A minibinder against N-(5'-phosphoribosyl)anthranilate isomerase

The starting design is a 91-residue minibinder that lies across the loops of N-(5'-phosphoribosyl)anthranilate isomerase, a tryptophan biosynthesis enzyme from Leptothrix cholodnii. All structures and binding effects here are model predictions, not experimental findings.

Target: MILSPARTRIKICGLTRPGDVDVAVAAGADAIGLVFYPRSPRHVSLALASDLARRLPPFVTPVGLFVNASPEDVERACEQIPNLLLQFHGDETPAQCEASGRPYLRAARMDPGFDLLNFARSYTSAQAILLDAHVEGYGGGGKVFDWSLIPSDVPRPVVLSGGLNPANVTDGVLRVRPWAVDVSSGVESAKGIKDAVLMRQFCEAVRDADARSIDASSGY

Starting design: GLLTLEEAIEKVEKFPDATIVVRLASSNMDDEDLKDLRKDMKKLLNNKYDVFVFSSKYAEKKYLKENPDSPIAVVSEEEYDKLVEYFKKNN

Predicted complex (target, then binder):
Amino acid sequence: MILSPARTRIKICGLTRPGDVDVAVAAGADAIGLVFYPRSPRHVSLALASDLARRLPPFVTPVGLFVNASPEDVERACEQIPNLLLQFHGDETPAQCEASGRPYLRAARMDPGFDLLNFARSYTSAQAILLDAHVEGYGGGGKVFDWSLIPSDVPRPVVLSGGLNPANVTDGVLRVRPWAVDVSSGVESAKGIKDAVLMRQFCEAVRDADARSIDASSGY
Amino acid sequence: GLLTLEEAIEKVEKFPDATIVVRLASSNMDDEDLKDLRKDMKKLLNNKYDVFVFSSKYAEKKYLKENPDSPIAVVSEEEYDKLVEYFKKNN
Repeated sequence: MILSPARTRIKICGLTRPGDVDVAVAAGADAIGLVFYPRSPRHVSLALASDLARRLPPFVTPVGLFVNASPEDVERACEQIPNLLLQFHGDETPAQCEASGRPYLRAARMDPGFDLLNFARSYTSAQAILLDAHVEGYGGGGKVFDWSLIPSDVPRPVVLSGGLNPANVTDGVLRVRPWAVDVSSGVESAKGIKDAVLMRQFCEAVRDADARSIDASSGY
Repeated sequence: GLLTLEEAIEKVEKFPDATIVVRLASSNMDDEDLKDLRKDMKKLLNNKYDVFVFSSKYAEKKYLKENPDSPIAVVSEEEYDKLVEYFKKNN
């Protein structure tokens, strides 16, 4: 594990509206996610994504989420949003992720039996591994991956994602000590429509976890 | 395995109760997103066949193991789109 940060970074993903971007930034988001996968209910066109990204102040990063997109589509997005950080969430190989030469996050789905350490070793060029910890419950009631099963020696910074919300993120930060957390549906009032109160509560819960962690880590 | 378009057409025309499983690439969708996508995909086939999608190959494999006697066609996203176009032209 990279040394635990004094402050956990916050990514709010699936932004589709300018006002929601403004609230996310004001609440303390360090990054916003723009979804380019057409089957996602949070999908945005490149034109809309560019408009949303232009609203960002310095030190807030636009992140483009791709699922097996063509190299041409990735390059087009990068041309329109020059500071776009890439997030590869599909079946992309290391070579495919590296093809643009741009920084990227690599998503890992935390299915039962998944070998996270081996996966992370294959994506050494990734800036971080994003852990999608949501476990699908197709017969009713989804399950949350047991965060205690996340190895402490992942050789890349970890972004904790999947099923986070204001009620559970403090615990997620305290248990996992990730570089960052990522939230999407957990702060929405409707698909792709963020709720301002939930976004503020989420960011406050992360800051609360950080305050607790600083006290513990100062003990050496 | 994944069926070709021709194999999928043969199976769904032979079995009126056939289920289509569309294999998605891993994606950042929750259970409600998947539920709505299944509904939308079923509508694109005029609600004629059940359609399932899963967030992972693990979840898909579990479904197949739990339904071993059901007539199921597993197709890629690309082949599903072709299947939709086939039924638009032939219905």

The binder's loop from Ser27 to Asp30 runs past target Tyr37, Pro41 and His89 into helix 2, where Asp33 pairs with target Arg42 and Lys191. Strand 2, the following loop and helix 3 cover target Arg109, Asp111, Pro112, Glu136 and Tyr138, while acidic residues in helix 4 meet target Arg39. Each step modifies the baseline, meaning the best design so far.

1. With D36Q and D81I, predicted binding goes down sharply. Binder Asp36 in helix 2 forms a salt bridge with target Lys191, and Asp81 in helix 4 forms one with target Arg39. Gln36 keeps no steady contact and Ile81 only grazes the arginine. Lost charge pairing is the likely cost, though its split between the sites is unknown. The starting design remains the baseline.

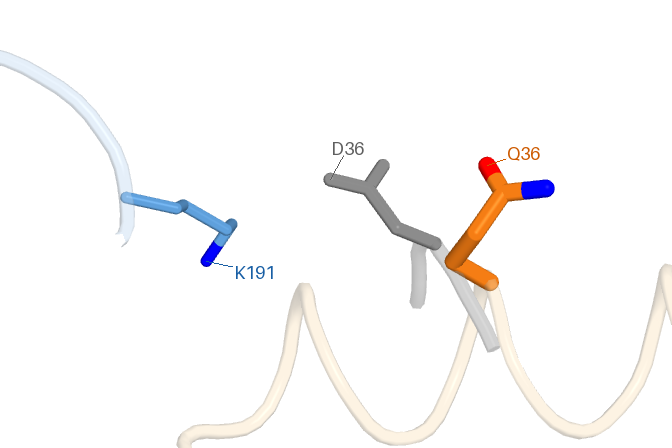
D36Q beside target Lys191, with the old side chain gray, the new one orange and target residues blue. Dashes in these pictures mark polar contacts in a single prediction; only those that persist from model to model count as bonds in the text.

2. Once S55Y and Y63W are introduced, the binder is predicted to hold the target more loosely. Loop residue Ser55 hydrogen-bonds to target Glu136 through both side chain and backbone; tyrosine trades these for packing on target Val135 and a backbone bond to Arg109. In helix 3, Trp63 loses the contact that Tyr63 makes with target Tyr138. The larger rings seem to fit poorly, and neither is kept.

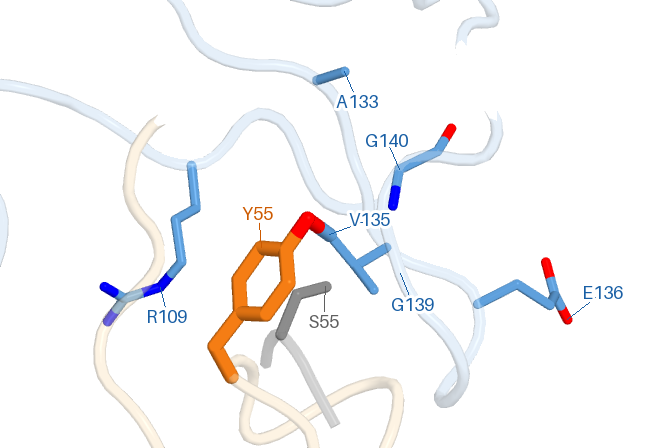
S55Y with target Arg109, Val135 and Glu136.

3. The S55T and Y58K pair compromises predicted affinity. Thr55 bonds to the backbone of target Val135 instead of to Glu136. Tyr58 in helix 3 rests against target Asp111 and Pro112, whereas lysine finds no stable partner despite the nearby acid. Binder Ser56 also loses its bond to Asp111. A flexible chain may be a poor substitute for a flat ring here, and the baseline stands.

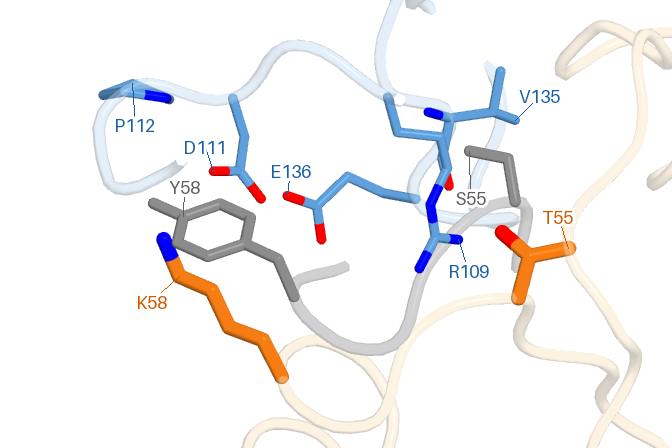
S55T and Y58K with target Asp111, Pro112, Val135 and Glu136.

4. With E32S and S55T, predicted engagement of the target intensifies. In helix 2, Ser32 keeps the backbone bond to target Lys191 and adds one from its hydroxyl. Thr55 now hydrogen-bonds to both target Arg109 and Glu136. The richer polar network plausibly explains the gain, but threonine also appears in the weaker step 3 variant and cannot take the credit alone. Both replacements enter the baseline.

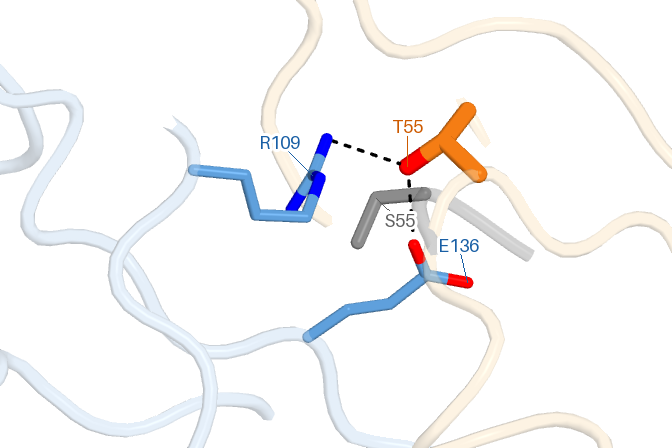
S55T with target Arg109 and Glu136.

5. Consider L24F with A59K: relative to the new baseline, computed affinity is lowered. Phe24 in strand 1 packs against target Arg39, which leucine only brushes. Lys59 in helix 3 contacts target Glu136 as alanine does, without forming a salt bridge. The cost may lie in helix 2, where binder Asp31 loses its bonds to target His134 and Gly142, and Leu34 leaves Glu136. The pair is dropped.

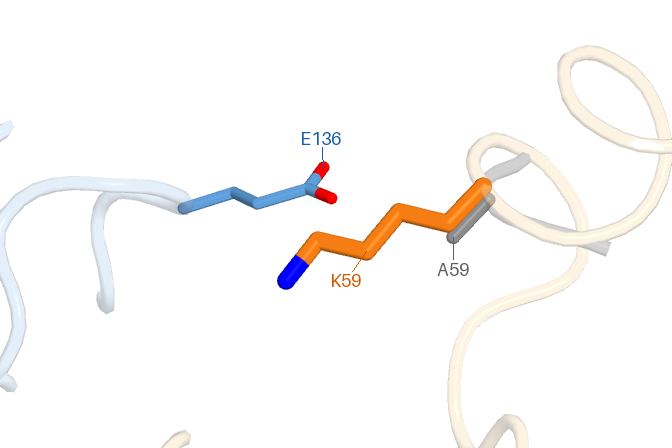
A59K beside target Glu136.

6. With S56A and Y63R, predicted binding goes down. Binder loop residue Ser56 hydrogen-bonds to target Asp111 and, through its backbone, to Glu136; alanine has no hydroxyl and scarcely reaches either. Arg63, like tryptophan before it, fails to keep the contact with target Tyr138. Either loss could account for the result, and the baseline is unchanged.

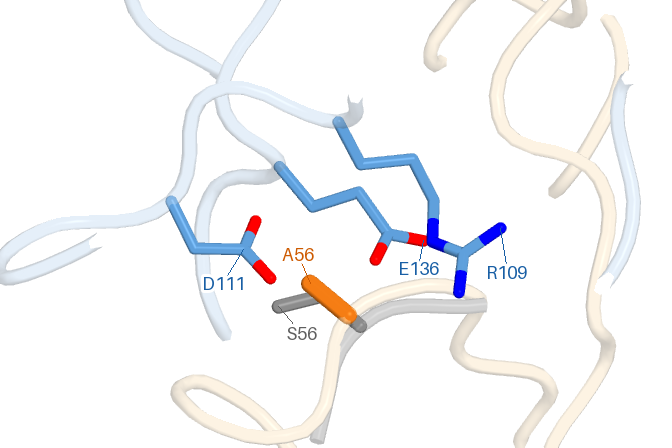
S56A with target Arg109, Asp111 and Glu136.

7. Once D33A and F54W are in place, the modelled binder holds the target much more loosely. Ala33 still touches target Pro41 and Lys191 but cannot make the aspartate's salt bridges to Arg42 and Lys191. In strand 2, Trp54 packs on target Tyr138 as phenylalanine does. The missing carboxylate is therefore the stronger suspect, although it is not tested alone. Neither replacement is retained.

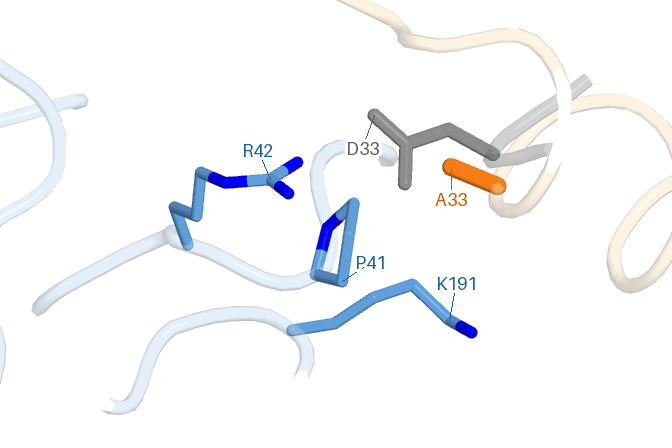
D33A with target Pro41, Arg42 and Lys191.

8. Together, A59R and K62R leave predicted affinity about where it is. Arg59 gains a salt bridge to target Glu136 but sits close to the like charge of target Arg109. Also in helix 3, Arg62 gives up the lysine's packing on target Tyr138, and binder Asp31 again loses its bonds to target His134 and Gly142. Gains and losses may cancel, and the baseline stays.

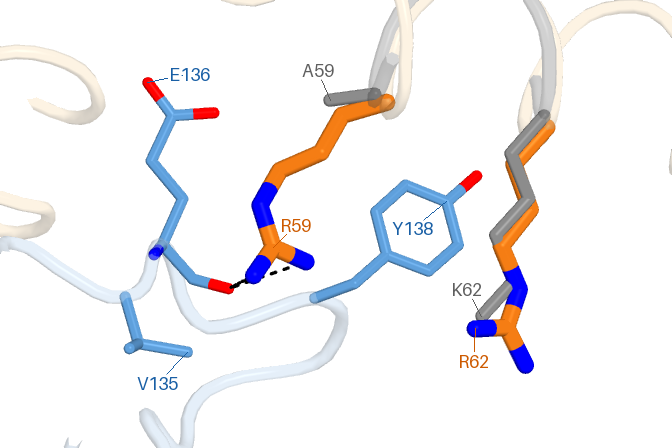
A59R and K62R with target Val135, Glu136 and Tyr138.

9. With D33I and S56A, predicted engagement wanes sharply. The complex cannot be modelled with confidence, so the new contacts are unknown. Chemically, the pair removes the carboxylate facing target Arg42 and Lys191 and the hydroxyl facing target Asp111. Together with step 7, this suggests that a nonpolar residue suits binder position 33 poorly. The variant is discarded.

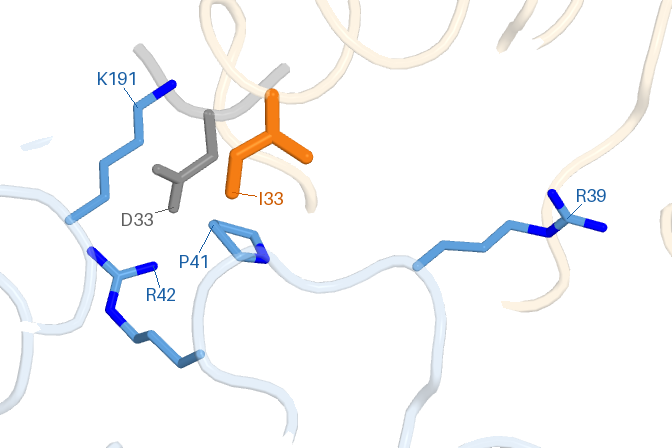
D33I with target Arg39, Pro41, Arg42 and Lys191.

10. Consider S56F with Y58N: predicted affinity falls below that of the baseline. Phe56 spreads over target Arg109, Asp111, Val135 and Glu136, but gives up the hydrogen bond to Asp111. The smaller Asn58 hardly reaches target Asp111 and Pro112, and binder Glu66 loses its bond to target Tyr138. The added packing apparently does not cover these losses, so neither replacement stays.

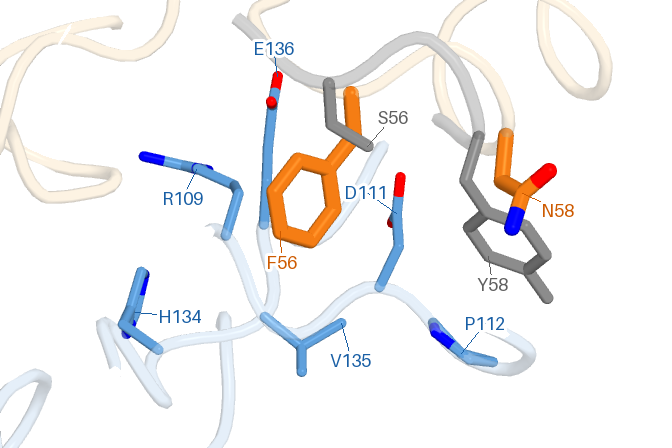
S56F and Y58N with target Arg109, Asp111, Pro112, Val135 and Glu136.

11. With N28D and N46G, predicted binding goes up. Binder loop residue Asn28 lies against target Leu65; aspartate instead packs on target Val35, hydrogen-bonds to Ser40 and forms a salt bridge with Arg42. Neighbouring binder Met29 gains contact with target Arg39 and Ser40. Loop position 46 has no steady target contact in either form, so the new charge pair is the likelier cause, though glycine could act through the fold. Both join the baseline.

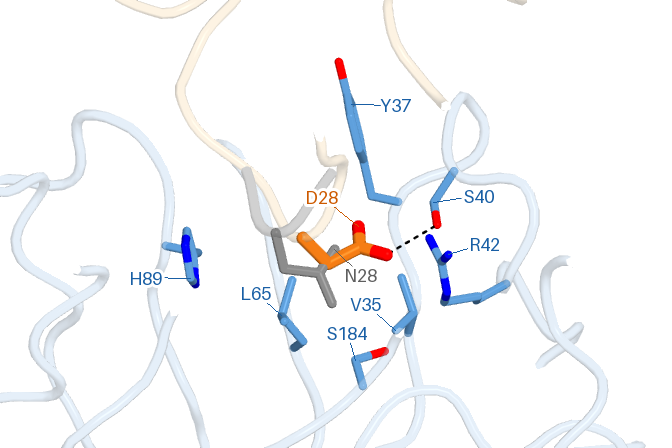
N28D with target Val35, Ser40, Arg42 and Leu65.

12. Once M29L and M41F are made, the binder is predicted to bind much as before. Met29 covers target Arg39, Ser40 and Pro41, while leucine shifts to Tyr37 and Ser40. In helix 2, Phe41 packs against target Arg39, which Met41 only skims. This looks like an even exchange of packing, and the baseline keeps both methionines.

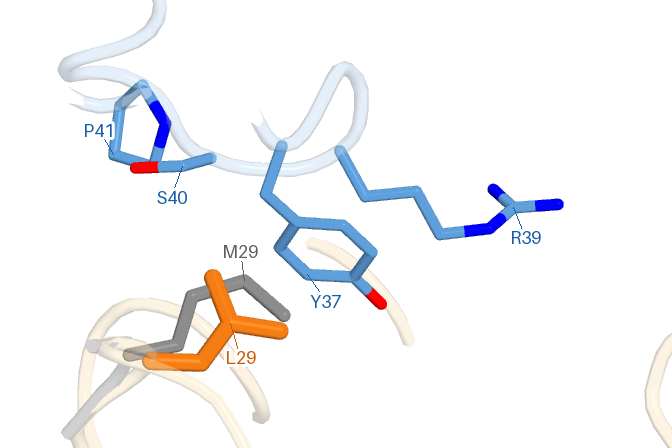
M29L with target Tyr37, Arg39, Ser40 and Pro41.

13. The L5A and Y58F pair spares predicted affinity. Position 5 in helix 1 makes no lasting target contact with either side chain. Phe58 packs on target Asp111 and Pro112 just as tyrosine does, suggesting that the ring matters more than its hydroxyl. With no clear gain, neither is carried forward.

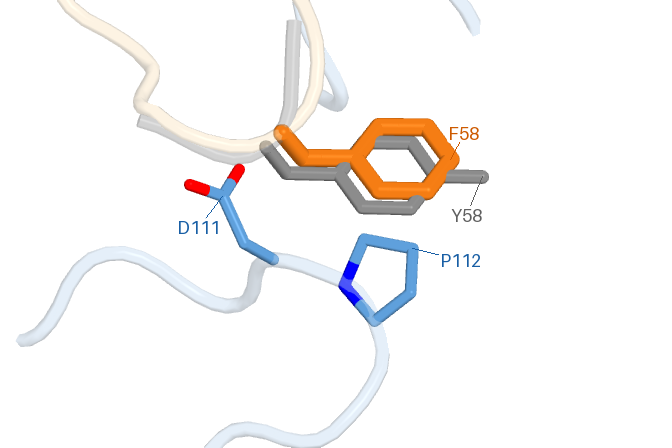
Y58F with target Asp111 and Pro112.

14. With D28V and the reversion T55S, predicted engagement wanes. Val28 moves to target Tyr37, Leu65 and His89, abandoning the bond to Ser40 and the salt bridge to Arg42, and binder Ser26 and Ser27 change partners. Ser55 still bonds to target Arg109 and Glu136. That points to position 28 as the probable cost, consistent with step 11. The baseline keeps Asp28 and Thr55.

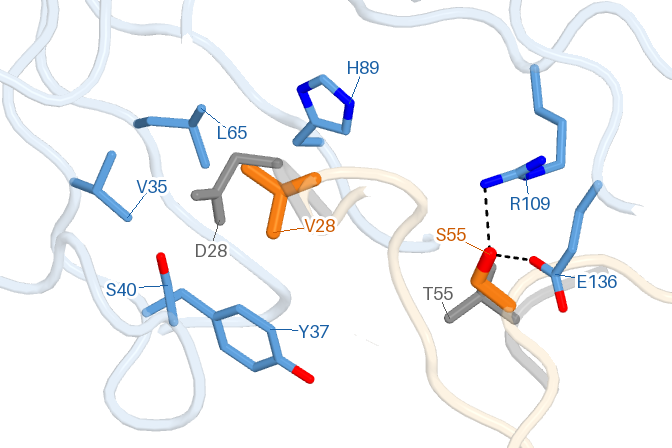
D28V and T55S with target Tyr37, Ser40, Leu65, His89, Arg109 and Glu136.

15. Consider A25W with L34A: computed affinity is greatly lowered. Binder loop residue Ala25 sits just at the edge of target Val67, Asn68, Gly90 and Asp91, whereas tryptophan reaches Arg109. In helix 2, Ala34 loses the leucine's packing on target Glu136. Binder Asp28 also loses its salt bridge to target Arg42, so the bulky ring may displace the loop, or the shortened side chain may leave it unsupported. Both are set aside.

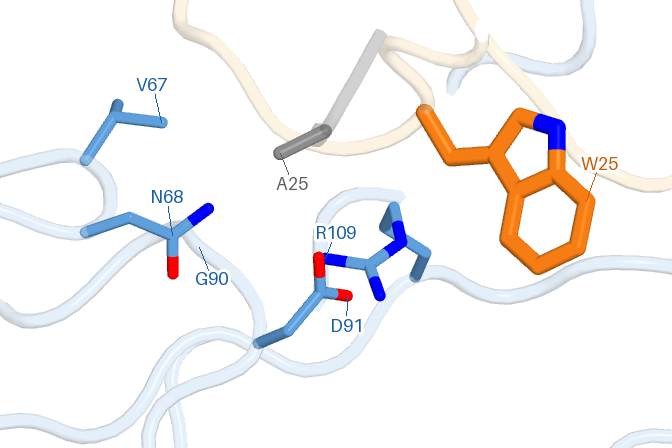
A25W with target Val67, Asn68, Gly90, Asp91 and Arg109.

16. With M29S and Y58D, predicted binding goes down steeply. No reliable binding mode emerges, so any explanation rests on the old contacts. Serine is probably too short to cover target Arg39, Ser40 and Pro41 as methionine does. Aspartate removes the ring at position 58 and could put a negative charge beside target Asp111. The baseline is retained.

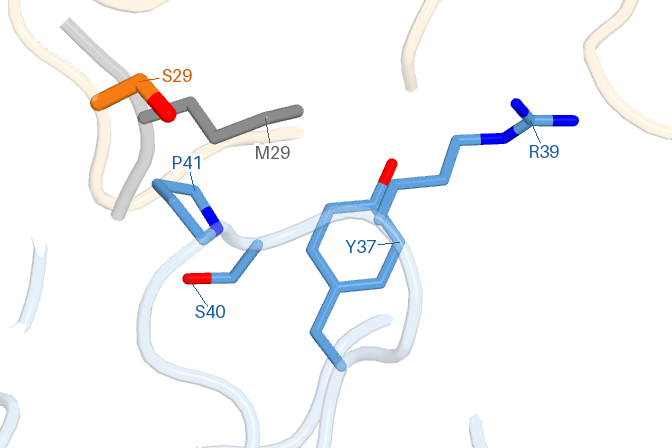
M29S with target Tyr37, Arg39, Ser40 and Pro41.

17. Once A25Y and F54Q are introduced, the binder is predicted to grip the target far more loosely. Tyr25 contacts target Asp91 and Arg109, but Gln54 loses the aromatic packing on target Tyr138. Binder Met29 also leaves target Arg39, and Ser56 stops packing on target Glu136. As in step 15, a large ring at position 25 accompanies a loss of packing elsewhere, so the causes cannot be separated. Neither replacement is kept.

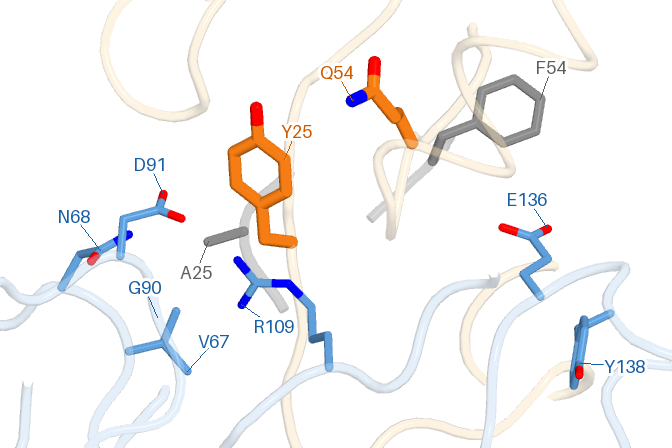
A25Y and F54Q with target Asp91, Arg109, Glu136 and Tyr138.

The best design is the one from step 11, carrying N28D, E32S, N46G and S55T. Its interface is modelled with confidence, and it is predicted to bind far better than the starting design.

Final design: GLLTLEEAIEKVEKFPDATIVVRLASSDMDDSDLKDLRKDMKKLLGNKYDVFVFTSKYAEKKYLKENPDSPIAVVSEEEYDKLVEYFKKNN

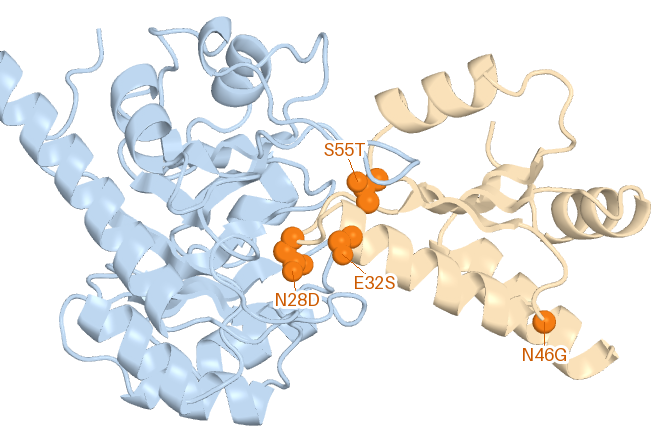
The whole final complex, with the target pale blue, the binder pale orange and the side chains that differ from the start as orange spheres.

Since every step changes a pair of residues, the preferences at single positions are inferences. The predictions favor acidic side chains against the target's basic residues: binder Asp28 and Asp33 at target Arg42, Asp33 and Asp36 at Lys191, and Glu77 and Asp81 at Arg39. They also favor small hydroxyl residues where hydrogen bonds are available, with binder Ser32 at target Lys191, threonine or perhaps serine at 55 between Arg109 and Glu136, and Ser56 at Asp111.

For packing, the predictions favor tyrosine or phenylalanine at binder position 58 against target Pro112, Phe54 and Tyr63 against target Tyr138, and Leu34 against target Glu136. Methionine or leucine suits position 29, beside target Ser40. They argue against neutralizing the paired aspartates, putting large rings at 25, 55 or 56, or swapping the packing residues for small or polar ones. Extra contact at one site is of little use when it comes with broken salt bridges and hydrogen bonds elsewhere.